An arginine beside an exposed leucine is the most distinctive feature of this site: a positive charge and a greasy patch side by side, so a binder had to satisfy both at once. The target was the B5 domain of the phenylalanine--tRNA ligase beta subunit from Thermosynechococcus vestitus, part of the enzyme that loads phenylalanine onto its tRNA. The binder was a 72-residue minibinder with two helices facing the target. Every structure and every effect on binding described here was computed by a model that predicts complexes and scores their interfaces; nothing was measured.

Target sequence: PLERTLTLRLEQVHRLLGAVVSEAEDSDEPAYLDPETVEELLSRLGFHLSRQETLEDELVVWSVTVPPYRFRDIEREVDLIEEIARLYGYDRFEE

Starting binder sequence: QEEEEEKEFFRIKRRMIMFLFGLRRMLKFARHMMENGENPEIAEKAYEFLLEQRDRVMDFFFDFLDAYEKLQ

Structure prediction before any mutation:
Amino acid sequence: PLERTLTLRLEQVHRLLGAVVSEAEDSDEPAYLDPETVEELLSRLGFHLSRQETLEDELVVWSVTVPPYRFRDIEREVDLIEEIARLYGYDRFEE
Amino acid sequence: QEEEEEKEFFRIKRRMIMFLFGLRRMLKFARHMMENGENPEIAEKAYEFLLEQRDRVMDFFFDFLDAYEKLQ
Repeated sequence: PLERTLTLRLEQVHRLLGAVVSEAEDSDEPAYLDPETVEELLSRLGFHLSRQETLEDELVVWSVTVPPYRFRDIEREVDLIEEIARLYGYDRFEE
Repeated sequence: QEEEEEKEFFRIKRRMIMFLFGLRRMLKFARHMMENGENPEIAEKAYEFLLEQRDRVMDFFFDFLDAYEKLQ
């Protein structure tokens, strides 16, 4: 195939990576990667993200186009989630 | 007490996800050696083994997460 398309769910990004370290003074509440950050990070790596229509506005799901030179190492949603974590910085997630 | 259990779960989950990421990095290294290394046949065997282990670890990890979340 010329392209591979994967589904990426923001809920799964949050589920696997957890909260991020917040600089806000109100740090009692957990903070999570926002959709715009996910889009920026993956776009820098050459992926194209298109938001899917969902039944609920708070549900963010993308259709992610994987370029052919990444087919060998981007096969599943979790591969995209690792790329997000790697580029964002593993140190920037709460322990 | 409940707070301590949630902190321990997050710590365990973080360790499991980092292990998964480590396996992926090992797979990428093995593929690099298959394409550019002096011993591509050995690298290929390592890649195939790691790929199988990654699949098993992924299944275990998501099963573990699903089970814990049902107990909530």

The arginine and leucine are the target's R15 and L16. In the starting model, binder L65, D66 and E69 on helix 2 held R15, while I17 and F62 packed on L16. Farther along lay a cluster of target acids, D73, D79, E82 and E83, met by binder R24 on helix 1. Target arginines R72 and R76 paired with binder E35 and D55, and target Y90, F93 and E95 bordered the start of helix 1. This design was the first parent; each mutant was compared with the best design so far.

The first mutant carried R54D and L65R, both on helix 2. R54 had formed a salt bridge with target D79, and L65 had packed on target R15. The pair was predicted to be strongly deleterious, and the parent stayed. The model gave no reliable placement for the new side chains, but each substitution offered a charge matching that of its old partner, so repulsion was a plausible cause. The two effects could not be separated.

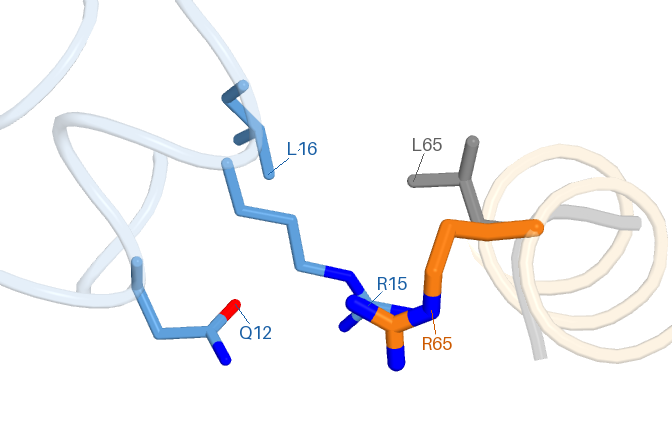
L65R laid onto the earlier design's pose, with the old side chain in gray, the new one in orange and target Q12, R15 and L16 in blue. Throughout, dashed lines are the polar contacts of just the one model drawn; the text counts only contacts that most of the models share.

R14M changed helix 1, where R14 had hydrogen-bonded to the backbone of target F93 and packed on E95. The mutant was disfavored by the calculation, and the parent was kept. Methionine could supply neither the hydrogen bond nor the charge, which may have contributed, but its position was too uncertain to settle the matter.

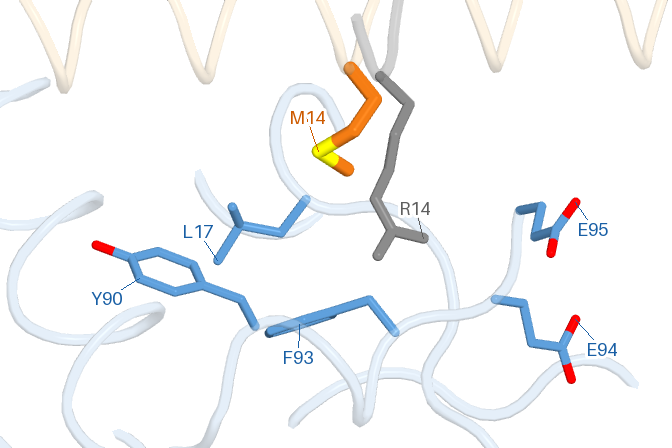
R14M beside target L17, Y90, F93, E94 and E95.

Another mutant combined R14K, R31Q and F62Q. R14 had the contacts just described, R31 hydrogen-bonded to the backbone of target R72 and packed on that residue, and F62 packed on target L16. The modelled interaction got weaker, so the parent was unchanged. No trustworthy new contacts emerged. Placing polar glutamine against greasy L16 was one possible cost, though the substitutions were not tested apart.

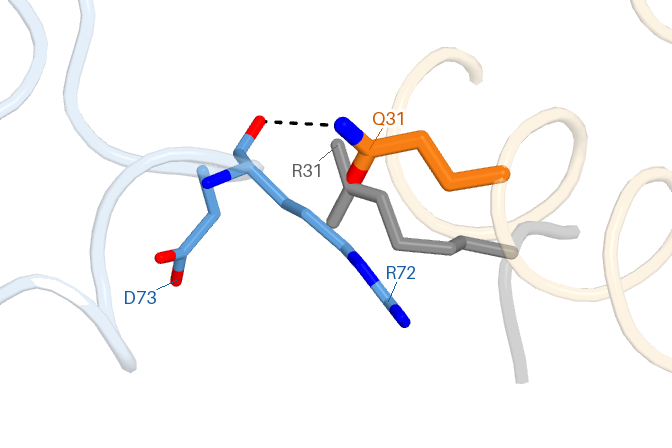
R31Q beside target R72 and D73.

K13R was a single substitution on helix 1, where K13 hydrogen-bonded to the backbone of target R15. Predicted affinity increased, and the mutant became the parent. R13 kept the same hydrogen bond. Elsewhere, binder K28 no longer sat near the like charge of target R86, but binder R54 now came close to target R76. These mixed changes did not clearly explain the gain.

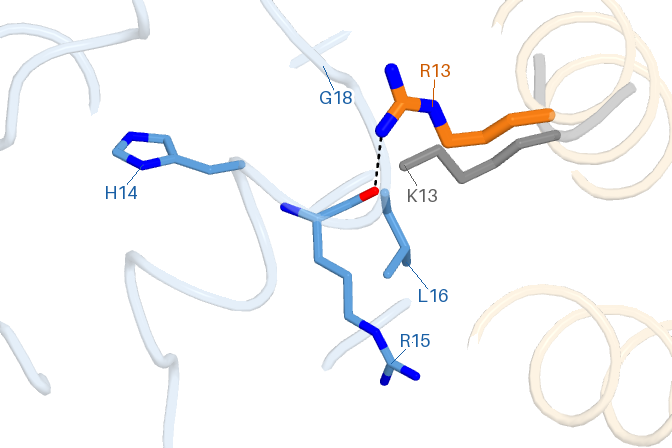
K13R beside target H14, R15, L16 and G18.

R54F and M58Y were made together on helix 2. In this parent R54 bridged to target D79 but sat near the like charge of R76, while M58 packed on R76 and V78. The pair was superior by the score and was carried forward. F54 now packed on R76, and Y58 on V78, although F21 lost its packing on target A85. Exchanging a like charge for an aromatic ring beside R76 probably helped, but the share owed to Y58 was unknown.

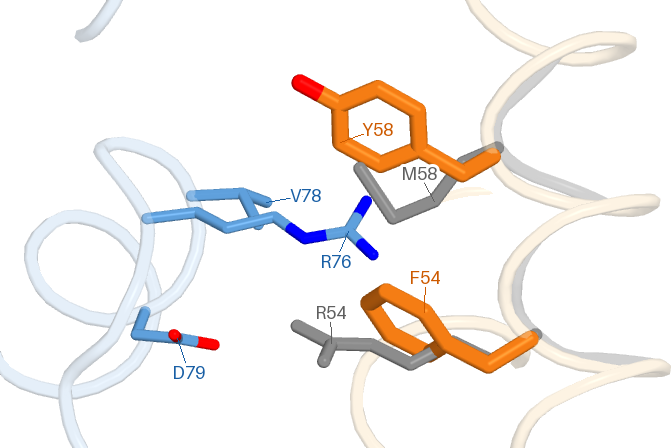
R54F and M58Y beside target R76, V78 and D79.

R15E, F49Y and L65I came as a group. Binder R15 and F49 had no steady contact with the target, while L65 packed on target R15. The calculation strongly disfavored the mutant, and the parent remained. With no dependable pose, and with L65I still greasy, the contacts did not reveal which substitution did the harm.

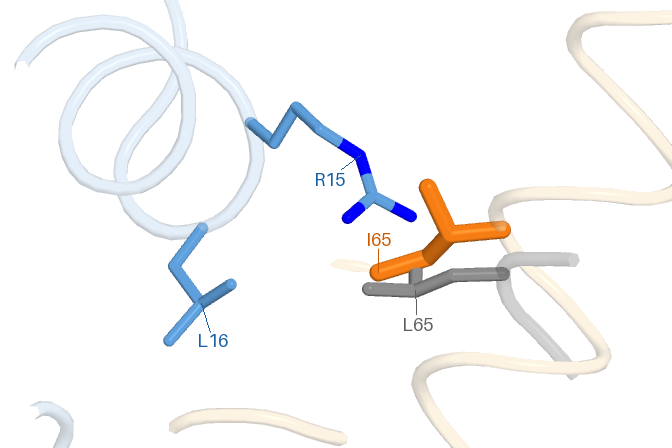
L65I beside target R15 and L16.

N36A lay near the end of helix 1, where N36 touched nothing on the target. This lone substitution was predicted to be severely deleterious, so it was not adopted. A36 made no contact either, but binder R24 lost its hydrogen bond and salt bridge to target D73. Small gains by F21, R25 and K28 evidently did not compensate. The damage was therefore probably indirect, by a route the contacts did not show.

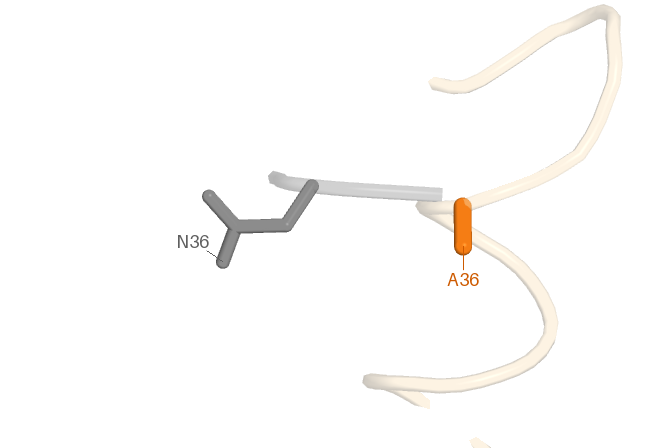
N36A, with the old binder laid onto the new pose and no target residue close enough to be drawn.

F10I sat near the start of helix 1, where F10 made only marginal contact with target E95. The modelled interaction got stronger, giving a new parent. I10 packed on target E94 and E95, and binder R13 gained a salt bridge with E94. The smaller side chain may simply have fitted this edge better.

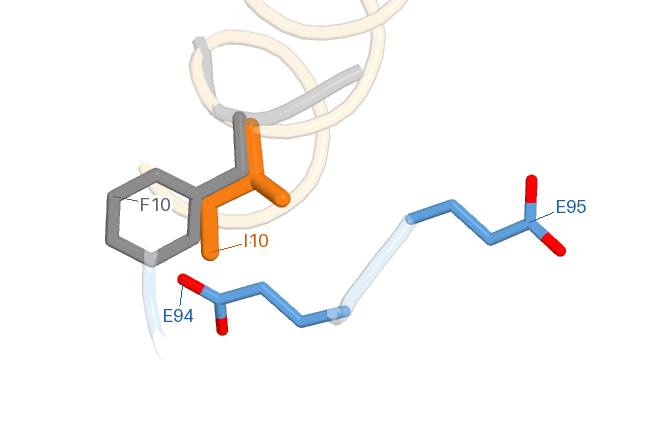
F10I beside target E94 and E95.

I17L, I42L and F54Y were introduced together. Binder I17 packed on target L16, I42 had no steady target contact, and F54 packed on target R76. The combination was favored by the calculation and replaced the parent. L17 and Y54 kept those same partners, and L42 still touched nothing. Binder R13 gained packing on target L16, while F21 lost its contact with target L17. Such modest changes hardly explained the improvement, and no substitution could claim it.

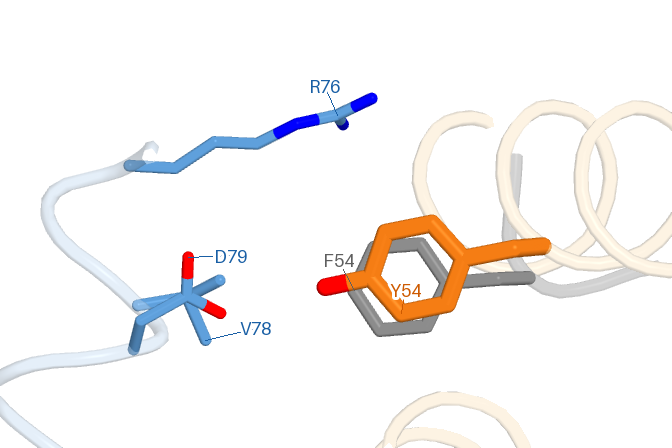
F54Y beside target R76, V78 and D79.

R14F returned to position 14, where the arginine now hydrogen-bonded to the backbone of target Y90 and both packed on and paired with E95. The substitution was predicted to be neutral, and the parent stayed in place. F14 still packed on E95, while binder R13 gave up its packing on L16 and its bridge to E94 for a hydrogen bond to the backbone of L16. Retained packing may have offset the lost charge. Loss of charge alone was thus not a sufficient explanation for the earlier methionine result.

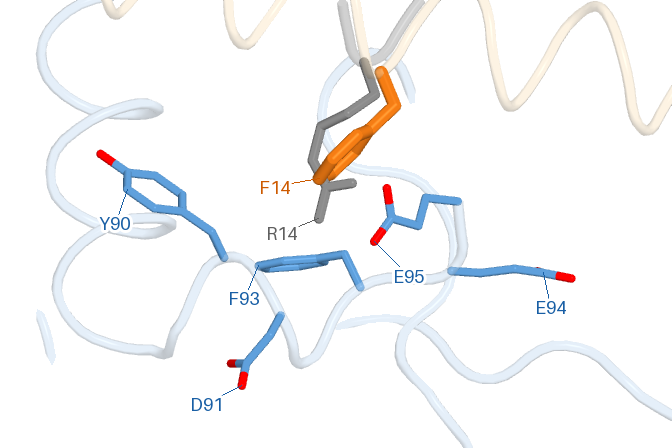
R14F beside target Y90, D91, F93, E94 and E95.

F21L tested the middle of helix 1, where F21 packed on target E82 and Y90. Predicted affinity decreased sharply, and the parent was retained. L21 reached E82 but not Y90, and binder R13 and R24 lost salt bridges to E94 and D73. Leucine is smaller and lacks an aromatic ring, a likely reason for the lost contact with Y90.

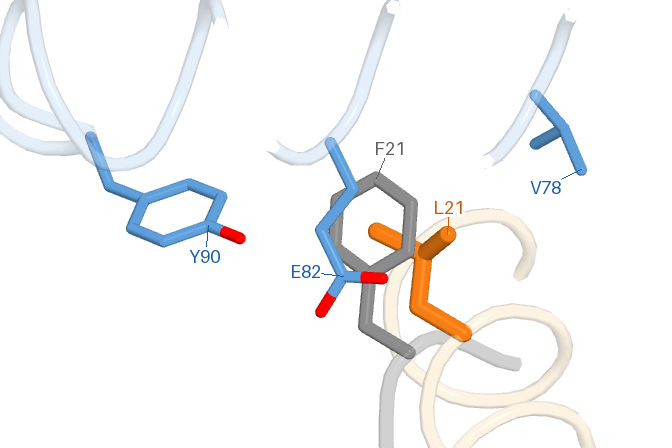
F21L beside target V78, E82 and Y90.

R13E and F62I were then paired. R13 hydrogen-bonded to the backbone of target R15, packed on L16 and bridged to E94; F62 packed on L16. The mutant was far inferior by the score, leaving the parent as it was. Its interface could not be placed with confidence, but a glutamate at 13 would have lost the attraction to E94, a probable part of the problem.

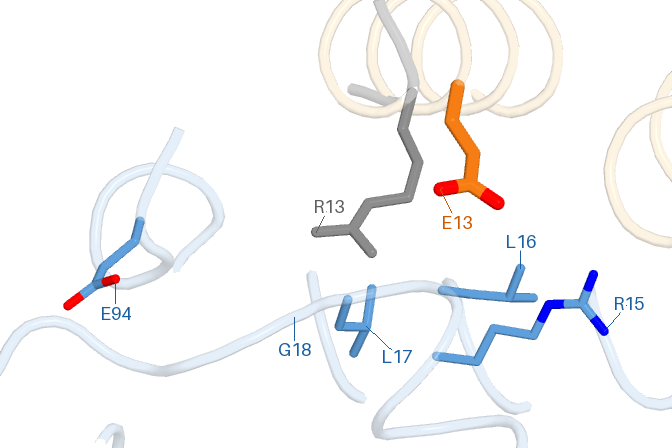
R13E beside target R15, L16, L17, G18 and E94.

R13K, Y54E and F62Q altered both helices. R13 and F62 had the contacts just given, and Y54 packed on target R76. The modelled interaction became much weaker, and the parent held. K13 kept only the hydrogen bond to the backbone of R15, E54 bridged to R76, and Q62 hydrogen-bonded to target Q12 and R15. The new polar contacts apparently could not repay the lost packing, though the blame remained shared.

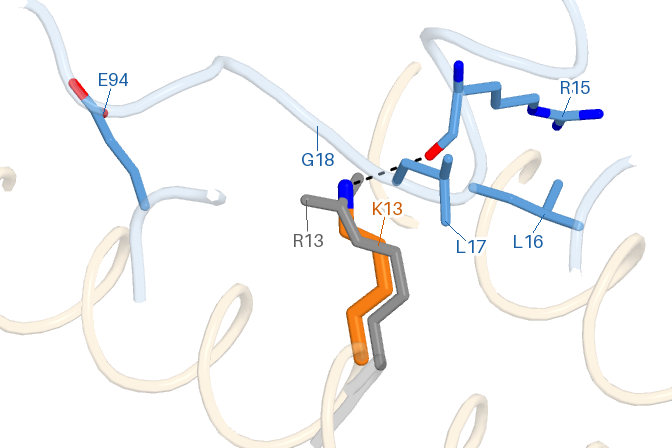
R13K beside target R15, L16, L17, G18 and E94.

D55L and F61K were neighbors in function on helix 2: D55 bridged to target R76, and F61 packed on target L16. Together they were predicted to be highly deleterious, so the parent persisted. No firm pose was available. Leucine cannot form a salt bridge, and lysine brings charge to a greasy contact, so either could have hurt.

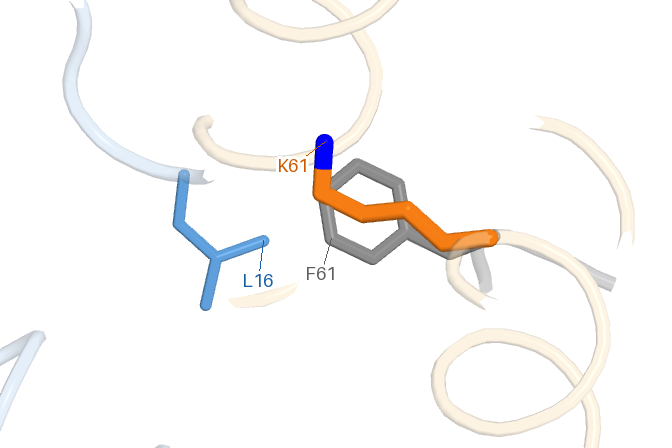
F61K beside target L16.

D66S changed a helix 2 residue that formed a salt bridge with target R15. The calculation found it neutral, so the parent was not replaced. S66 hydrogen-bonded to R15, and this polar contact may have made up for the lost charge.

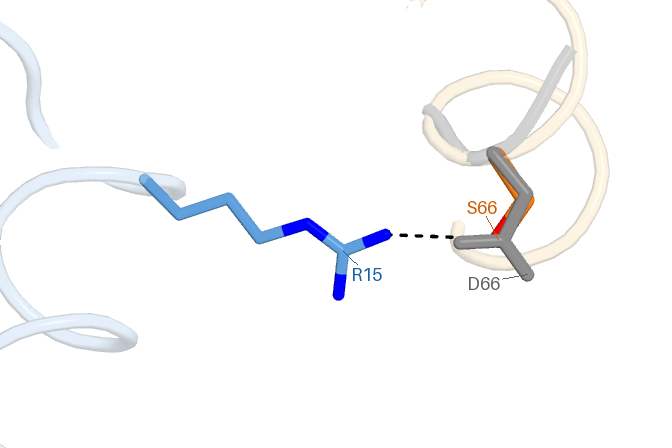
D66S beside target R15.

R24K, F62E and E69V formed another group. R24 bridged to target D73, D79, E82 and E83, F62 packed on L16, and E69 bridged to R15. The mutant was inferior by the score, and the parent was kept. K24 held D73 and D79 and gained E75, but lost E82 and E83; E62 paired with R15 and hydrogen-bonded to Q12, while V69 touched nothing. Weaker engagement of the acidic cluster was a plausible contributor, not an isolated cause.

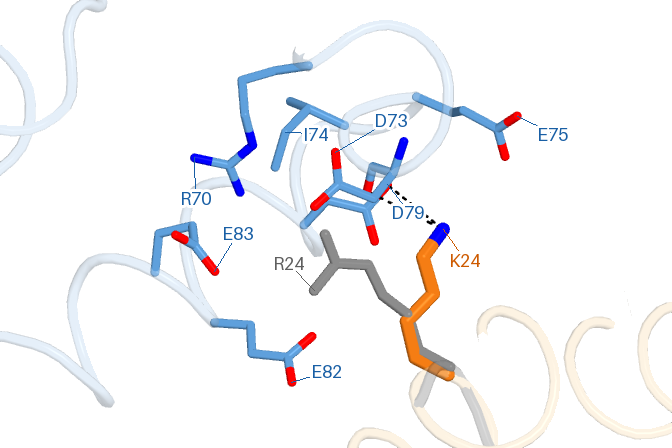
R24K beside target R70, D73, I74, E75, D79, E82 and E83.

The best design overall was therefore the parent established by I17L, I42L and F54Y. Relative to the start it carried F10I, K13R, I17L, I42L, R54Y and M58Y, and its predicted affinity was far higher.

Final binder sequence: QEEEEEKEFIRIRRRMLMFLFGLRRMLKFARHMMENGENPELAEKAYEFLLEQYDRVYDFFFDFLDAYEKLQ

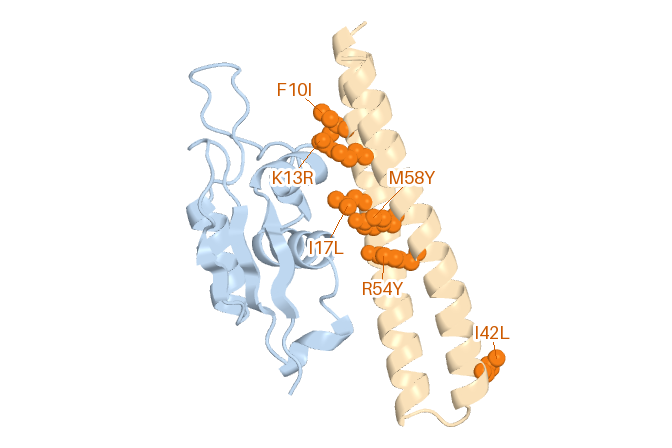
The whole final complex, with the target in pale blue, the binder in pale orange and the side chains that differ from the start as orange spheres.

For this target, the predictions favor a binder that treats each patch on its own terms. Around target L16, they favor greasy side chains at 17, 61 and 62; every mutant that replaced F62 lost, though always alongside other substitutions. Target R15 wants a polar or acidic partner at 66, where aspartate and serine scored alike, and leucine at 65 remained the safest choice. Near E94 and E95, isoleucine at 10 and arginine at 13 are favored. Position 14 accepted phenylalanine in place of arginine, but methionine fared worse in an earlier parent.

At the center, F21 is the clearest requirement, since leucine alone was costly. R24 suits the acidic cluster, though its lysine substitute was tested only in company. Beside R76, an aromatic residue at 54 and aspartate at 55 look suitable, with tyrosine at 58 against V78; these preferences too rest on combined substitutions. What to avoid is like charge facing like charge, polar groups set against L16, and the assumption that a residue without contacts is free to change: N36 touched nothing, yet replacing it was predicted to be very damaging.